The starting design is a 122-residue nanobody set against acetyl-CoA synthetase from Desulfococcus sp. 4484_242, or possibly just one domain of that enzyme.

Target sequence: MKLNLSNADQVRAAFEVIMKNAGKVAPRENIVGTLLSPMVPPGQECIIGMIRDTQFGPVIMFGLGGIFVEVLKDVSFRVAPLADEDIDEMIREIKGYKILTGVRGEKAKDIESIKGVLAKLSEIVIDNPEINELDLNPVIVHEKGLSIVDSRVLIG

Starting nanobody: EVQLQASGGGLVQAGGSLRLSCAASGSNYGIVSHAWYRQSPGKERELVAKSIGRRTIYADSVKGRFTISNDAAKNTVDLQMNSLKPEDTAVYYCNALVISYYPGGFSFRTVWGQGTQVTVSS

Computed backbone of the complex, before any changes:
Amino acid sequence: MKLNLSNADQVRAAFEVIMKNAGKVAPRENIVGTLLSPMVPPGQECIIGMIRDTQFGPVIMFGLGGIFVEVLKDVSFRVAPLADEDIDEMIREIKGYKILTGVRGEKAKDIESIKGVLAKLSEIVIDNPEINELDLNPVIVHEKGLSIVDSRVLIG
Amino acid sequence: EVQLQASGGGLVQAGGSLRLSCAASGSNYGIVSHAWYRQSPGKERELVAKSIGRRTIYADSVKGRFTISNDAAKNTVDLQMNSLKPEDTAVYYCNALVISYYPGGFSFRTVWGQGTQVTVSS
Repeated sequence: MKLNLSNADQVRAAFEVIMKNAGKVAPRENIVGTLLSPMVPPGQECIIGMIRDTQFGPVIMFGLGGIFVEVLKDVSFRVAPLADEDIDEMIREIKGYKILTGVRGEKAKDIESIKGVLAKLSEIVIDNPEINELDLNPVIVHEKGLSIVDSRVLIG
Repeated sequence: EVQLQASGGGLVQAGGSLRLSCAASGSNYGIVSHAWYRQSPGKERELVAKSIGRRTIYADSVKGRFTISNDAAKNTVDLQMNSLKPEDTAVYYCNALVISYYPGGFSFRTVWGQGTQVTVSS
């Protein structure tokens, strides 16, 4: 089911789907994914992820998709729980930040919705230590709101 | 595919200093964390220092003497080792948690470099 809701509602819905499916996986099997194939409006592709580190606990990642991540390696990381300052810094720290604010006549993307997803993800991974990896990719950020097109979680 | 290369080891007198460097190469990756481990003969590999973003952790035995840092000019993660003691003699390994990118996704994995010998003589 396609969901294009507020950022906090989208993360909670994705999390609930992920947790509901967690008991269905086989032994490689601790991987649970959400498939979403609906058409979404155009926007800026982003990637949001989490990996649980042995020493630091959950580490949250943010980046723009496509060549920004694959070629330019333009990602930022912060250890959860994320304070507001962590969220602000990790978004502004990427070299592609200007694309989110609007370049050459394009309107700004909804950075506040990105902040909401990061904040909610931080809350979720702190409250659920069984989540070892999480991947929201792609996240399409619109002028208003965002769409989480695909998600994957590794439990264990 | 990402590869790590540690360098900077050698022989040094007790009280001396060494700087180890860890260089990463390859494509389609990002580095989540950097760490230095060491292994003395007959012992298990132990964590020396680790960093993610602005946070760092050190083994108690090296705290205050060793510093892990980024060298943006060299694109390396370094371990500055001061006030070296014979007990610091070990093979030192750098390690990274990496994110590898591919169309449609990414994955996390740990990569180890080959070791560099540090020998501290009394």

Numbering runs sequentially along each chain, with no antibody scheme applied. All structures and binding changes here come from computation, not from laboratory measurement.

The binder's CDR2 covers a hydrophobic patch formed by target F56, V59 and V79. Beside it, binder K50 makes a salt bridge with target D53 and a hydrogen bond to target Q55. CDR3 spreads hydrophobic side chains over target I47, I51 and M61, while binder Y101 reaches the helix carrying target V69 and E70. Each round modifies the incumbent, the best design so far.

## Round 1: I52L

Q: What does I52L do in CDR2?

A: It is predicted to strengthen binding, and it joins the incumbent. Isoleucine lies against target D53, F56, V59 and V79. Leucine keeps the hydrophobic partners and gives up D53, which binder K50 now rests against. Moving the side chain's branch point may leave the lysine more room beside its salt-bridge partner.

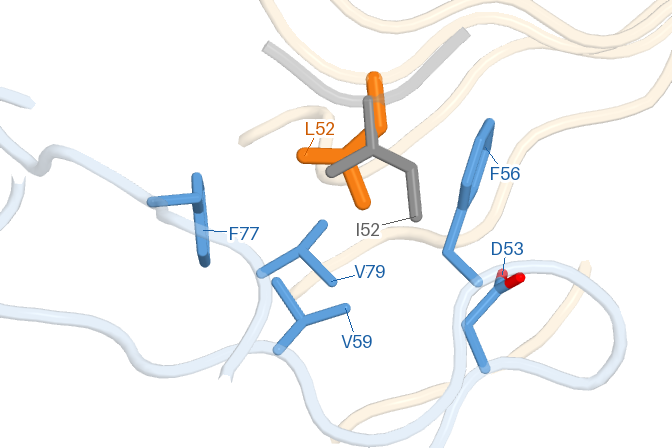
I52L near target D53, F56, V59, F77 and V79, with the old side chain gray, the new one orange and target residues blue. Here and below, any dashes link polar atoms that lie close in one sampled model; the text goes by what most predictions agree on, which may be fewer bonds.

## Round 2: G105N

Q: How does G105N fare in CDR3?

A: The predicted effect is neutral, so glycine stays. Glycine grazes target N137, and asparagine adds only faint contact with target E70 and D135. A new hydrogen bond from binder K50 to target T54 brings no evident benefit.

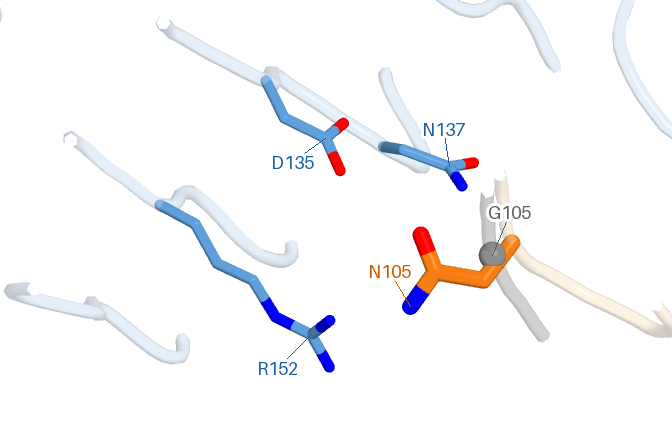
G105N beside target D135, N137 and R152.

## Round 3: Y102F+G105N

Q: What about the CDR3 pair Y102F+G105N?

A: It is computed to make little difference and is set aside. Either ring at 102 only skims target E70, and the asparagine sits loosely near target D135, N137 and R152. Both positions appear peripheral.

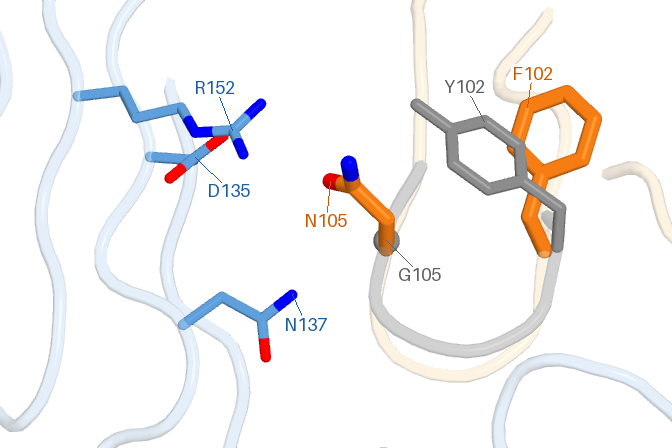
Y102F+G105N with target D135, N137 and R152.

## Round 4: Y101F+T110Y

Q: What comes of Y101F+T110Y, also in CDR3?

A: This is a predicted gain, and both substitutions carry forward. In the incumbent, binder Y101 leans on target V69 and E70. Phenylalanine, lacking the hydroxyl, also engages target K73 and V75. Binder T110 has no steady partner, whereas the longer tyrosine hydrogen bonds to target D53 and T54, including the latter's backbone. Snugger packing, added polar bonds or both could be responsible, since the substitutions arrive together.

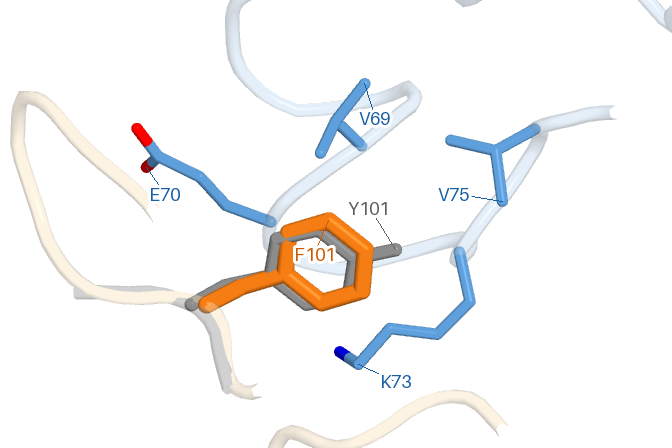
Y101F among target V69, E70, K73 and V75.

## Round 5: L52G+Y110L

Q: How does the design respond to L52G+Y110L, spanning CDR2 and CDR3?

A: The pair is predicted to be harmless, but the incumbent stands. Glycine retains only a trace of leucine's contact with the hydrophobic patch, and leucine at 110 loses the tyrosine's hydrogen bonds. Meanwhile, binder V32 settles against target I51 and V59, and binder S33 hydrogen bonds to target D53. These CDR1 contacts may compensate, and neither binder L52 nor Y110 looks indispensable.

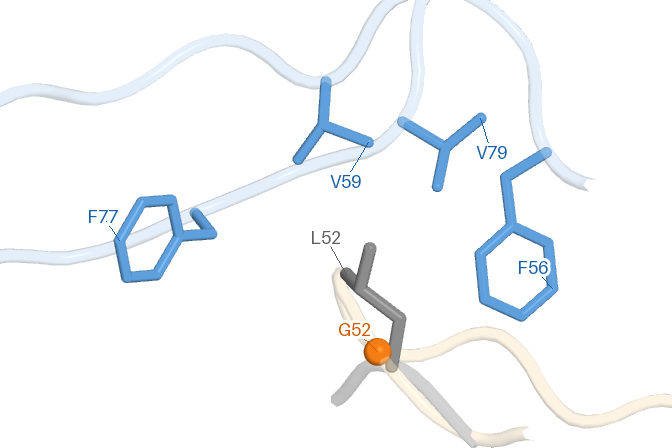
L52G facing target F56, V59, F77 and V79.

## Round 6: R55L

Q: What is the effect of R55L in CDR2?

A: Predicted binding holds steady, and arginine remains. Both side chains lie against target F56 and V79, which suggests that this contact relies on arginine's hydrocarbon stem more than its charge.

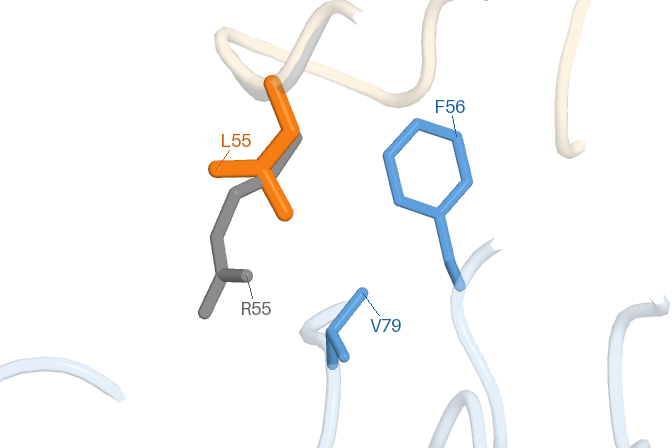
R55L against target F56 and V79.

## Round 7: Y102F

Q: What does Y102F do alone?

A: It is computed to be neutral and is not kept. With or without its hydroxyl, this CDR3 ring merely brushes target E70.

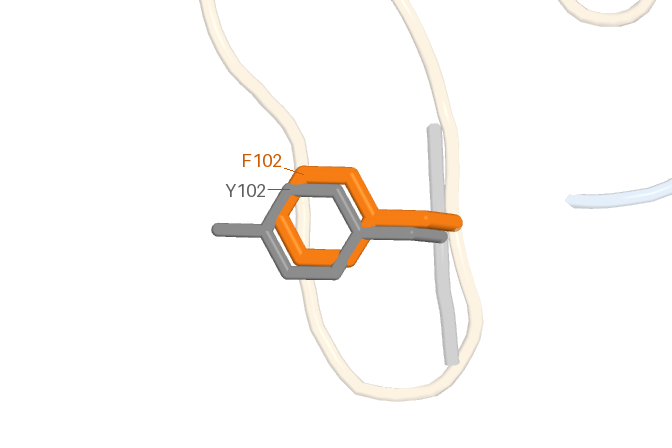
Y102F, with no target residue near enough to draw.

## Round 8: S51D

Q: How does S51D play out in CDR2?

A: There is no predicted gain or loss, so serine stays. Both residues are at the fringe of target F56. Binder K50 gains a hydrogen bond to target T54 and binder R54 meets target R78, while binder I57 loses touch with target Q55. These shifts may offset one another.

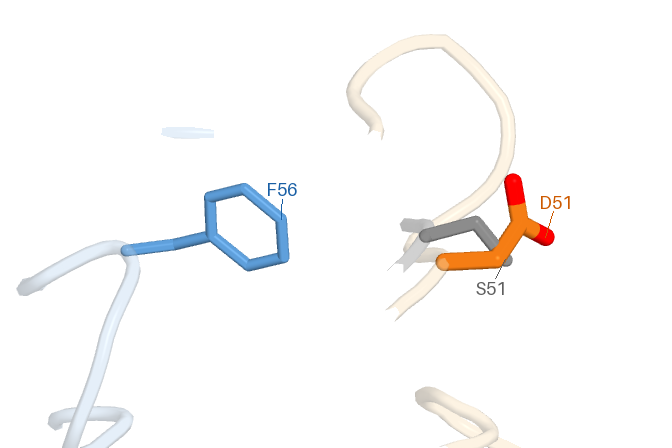
S51D near target F56.

## Round 9: L97F

Q: What happens with L97F in CDR3?

A: The substitution is computed to be unfavorable, and leucine is retained. Leucine rests on target I51, and phenylalanine extends to target D53 as well. Pressing a bulky nonpolar ring against that carboxylate may be costly, even though binder S33 gains a hydrogen bond to it and binder F101 reaches target M61.

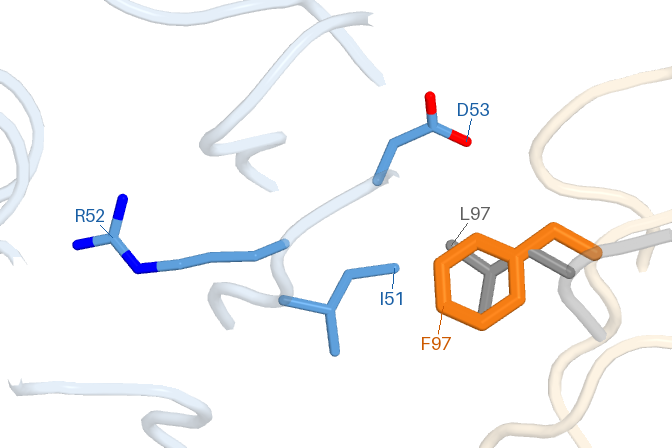
L97F beside target I51, R52 and D53.

## Round 10: I57L

Q: Where does I57L in CDR2 leave the design?

A: Predicted binding is about the same, and the incumbent is unchanged. Both isomers sit against target Q55 and F56, so branching seems unimportant here at this size.

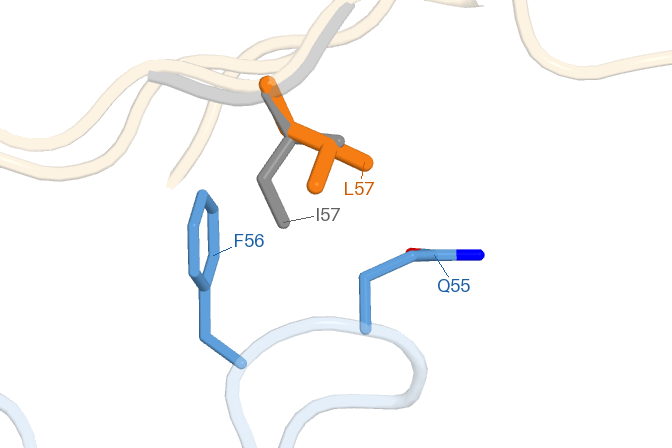
I57L next to target Q55 and F56.

## Round 11: S33T

Q: What does S33T do in CDR1?

A: The predicted effect is positive, making this the new incumbent. Serine hardly reaches target D53, whereas threonine nestles against target F56. Its extra methyl group probably supplies nonpolar surface for the ring while adding little bulk.

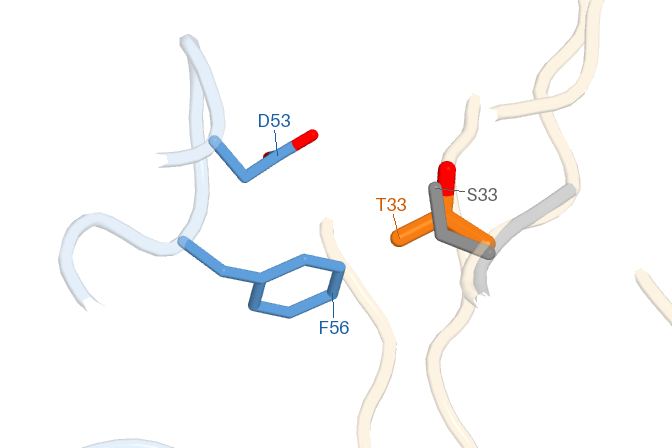
S33T with target D53 and F56.

## Round 12: N28S+S100I

Q: How does N28S+S100I, in CDR1 and CDR3, turn out?

A: The computed effect is negligible, and neither substitution is adopted. Asparagine at 28 grazes target K73, and serine is similarly tentative with target E70 and K73. Position 100 has no lasting target contact as serine or isoleucine, so the added hydrophobic surface seems to go unused.

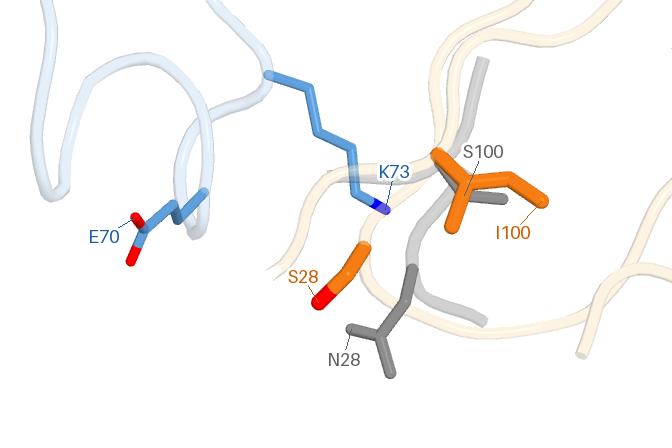
N28S+S100I with target E70 and K73.

## Round 13: I57Y

Q: What follows from I57Y in CDR2?

A: It is predicted to weaken binding, so isoleucine stays. Tyrosine keeps the contacts with target Q55 and F56. However, binder T33 comes away from target F56, and binder Y110 loses its hydrogen bonds to target D53 and the backbone of target T54. The larger ring may hold its place at the expense of other binder residues sharing this target loop.

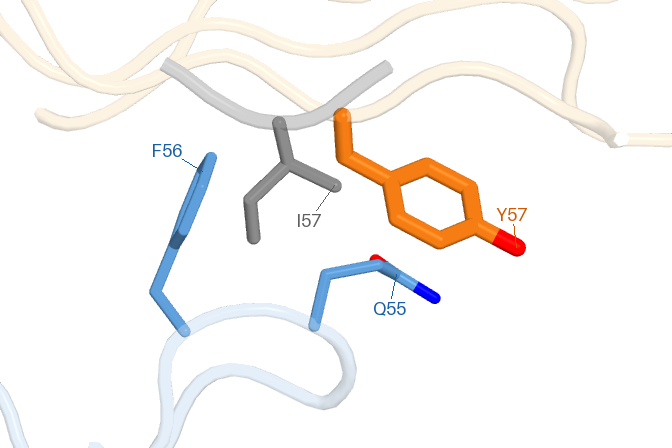
I57Y against target Q55 and F56.

## Round 14: N28S

Q: What about N28S by itself?

A: It is predicted to be harmless, with no advantage to carry forward. Either residue makes only glancing contact with target K73, consistent with a position at the interface's edge.

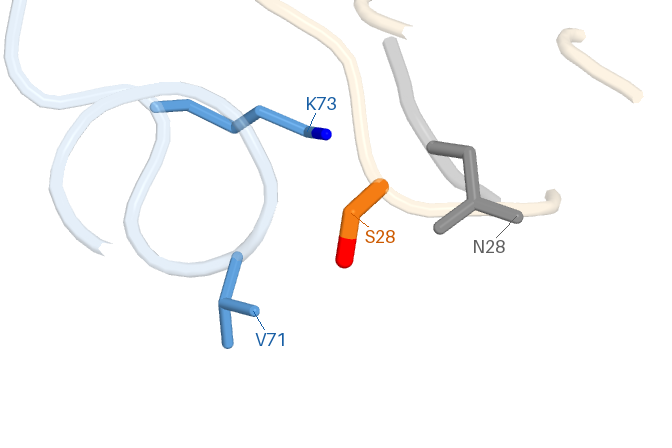
N28S near target V71 and K73.

## Round 15: T33H

Q: How does T33H fare in CDR1?

A: The result is a predicted loss, and threonine remains. Histidine still meets target F56 and also presses against target D53, hydrogen bonding to it. But binder Y110 loses its bond to the backbone of target T54. The imidazole may crowd the loop enough to outweigh its own new bond.

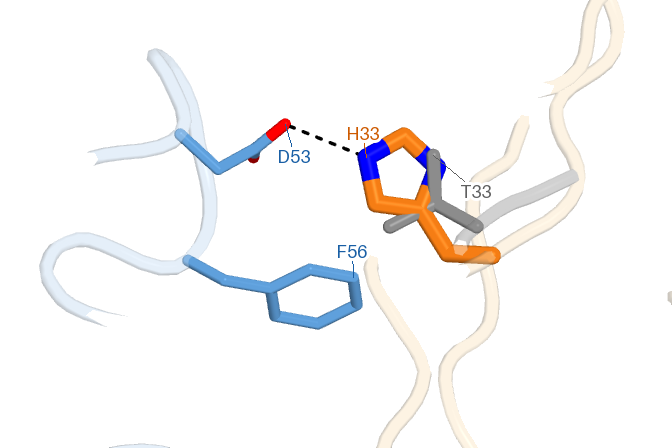
T33H beside target D53 and F56.

## Round 16: I31L+F108I

Q: What does I31L+F108I do across CDR1 and CDR3?

A: It is computed to be strongly unfavorable and is discarded. Position 31 loses its light touch on target F77. Isoleucine at 108 keeps phenylalanine's contact with target I51 and adds target D53.

The whole binder also shifts. Its K50 loses both the salt bridge to target D53 and the hydrogen bond to target Q55, and its framework residue L47 leaves that glutamine too. New contacts from binder V32, A35 and Y37 to target V59, F56 and Q55, respectively, apparently cannot compensate. The disrupted polar network is a plausible cause, but neither substitution can be singled out.

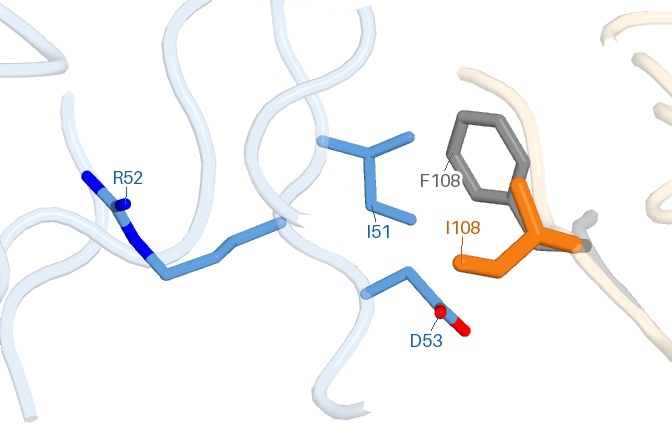
F108I near target I51, R52 and D53, with the old binder laid onto the new pose.

## Round 17: G53N

Q: What is the outcome of G53N in CDR2?

A: Predicted binding hardly moves, so glycine is kept. Glycine has no steady partner, while asparagine hydrogen bonds to the backbone of target F77. The contacts do not explain why that bond brings no benefit.

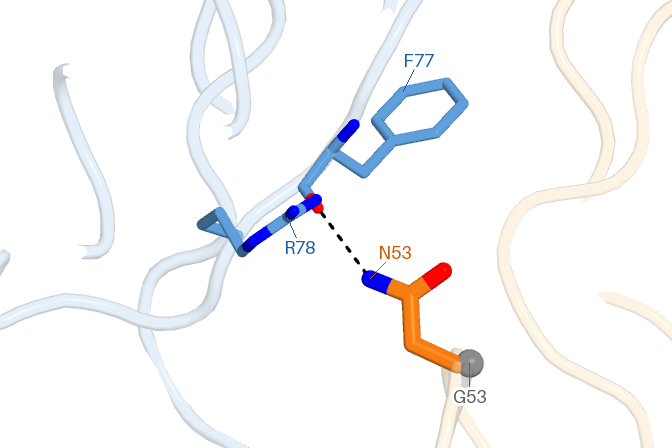
G53N alongside target F77 and R78.

## Round 18: R55L

Q: How does R55L behave now that the incumbent carries S33T?

A: Once again the predicted effect is neutral, and arginine stays. Leucine takes over the same contacts with target F56 and V79.

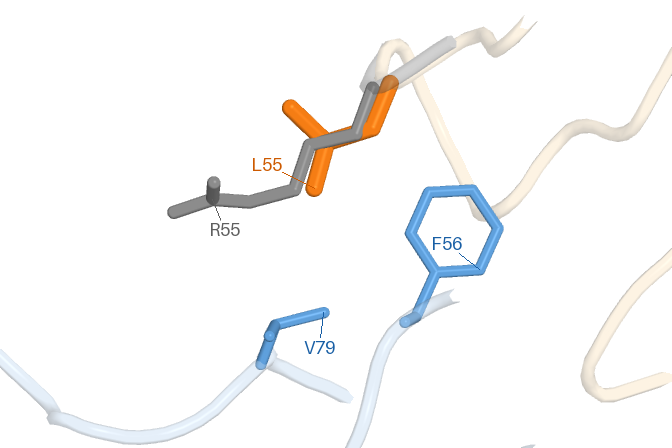
R55L with target F56 and V79.

## The resulting design

The best design overall is I52L+Y101F+T110Y+S33T. It shows a large predicted gain over the start, and its interface is modelled with confidence.

Final sequence: EVQLQASGGGLVQAGGSLRLSCAASGSNYGIVTHAWYRQSPGKERELVAKSLGRRTIYADSVKGRFTISNDAAKNTVDLQMNSLKPEDTAVYYCNALVISFYPGGFSFRYVWGQGTQVTVSS

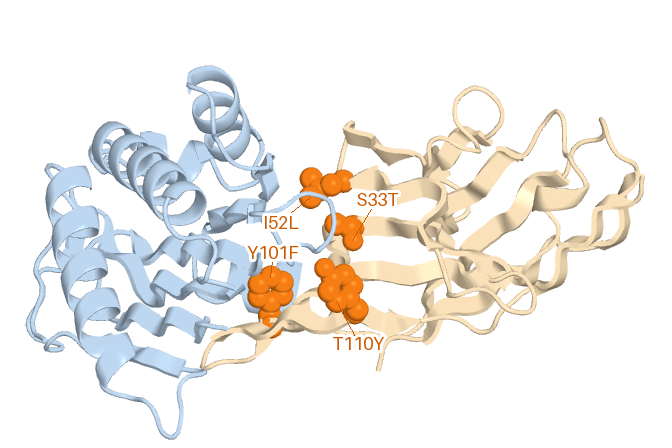
The whole final complex, with the target pale blue, the binder pale orange and side chains that differ from the start as orange spheres.

## What this target wants

The predictions favor a close fit around the target loop from D53 to F56. Binder K50 supplies a positive charge for target D53 and hydrogen bonds to target T54 and Q55, with binder L47 alongside. Around target F56, modest side chains do well: threonine at binder position 33, isoleucine or leucine at 57, and leucine in preference to isoleucine at 52. Arginine and leucine serve about equally at binder position 55.

Elsewhere, the modelled interface is largely hydrophobic. Binder L97 and F108 cover target I51, binder I99 and F106 meet target M61, and binder V32 rests on target F77, though most of these are never varied alone. Phenylalanine at binder position 101 and a hydrogen-bonding tyrosine at 110 are favored as a pair, although L52G+Y110L shows that other arrangements can do about as well.

The predictions disfavor new rings at binder positions 33, 57 and 97, next to that target loop, as well as the I31L+F108I pair, which breaks binder K50's salt bridge. The substitutions tried at loosely engaged binder positions 28, 51, 53, 100, 102 and 105 change little. Against this target, an added contact is no guarantee of a predicted gain, especially if it disturbs those already around the loop.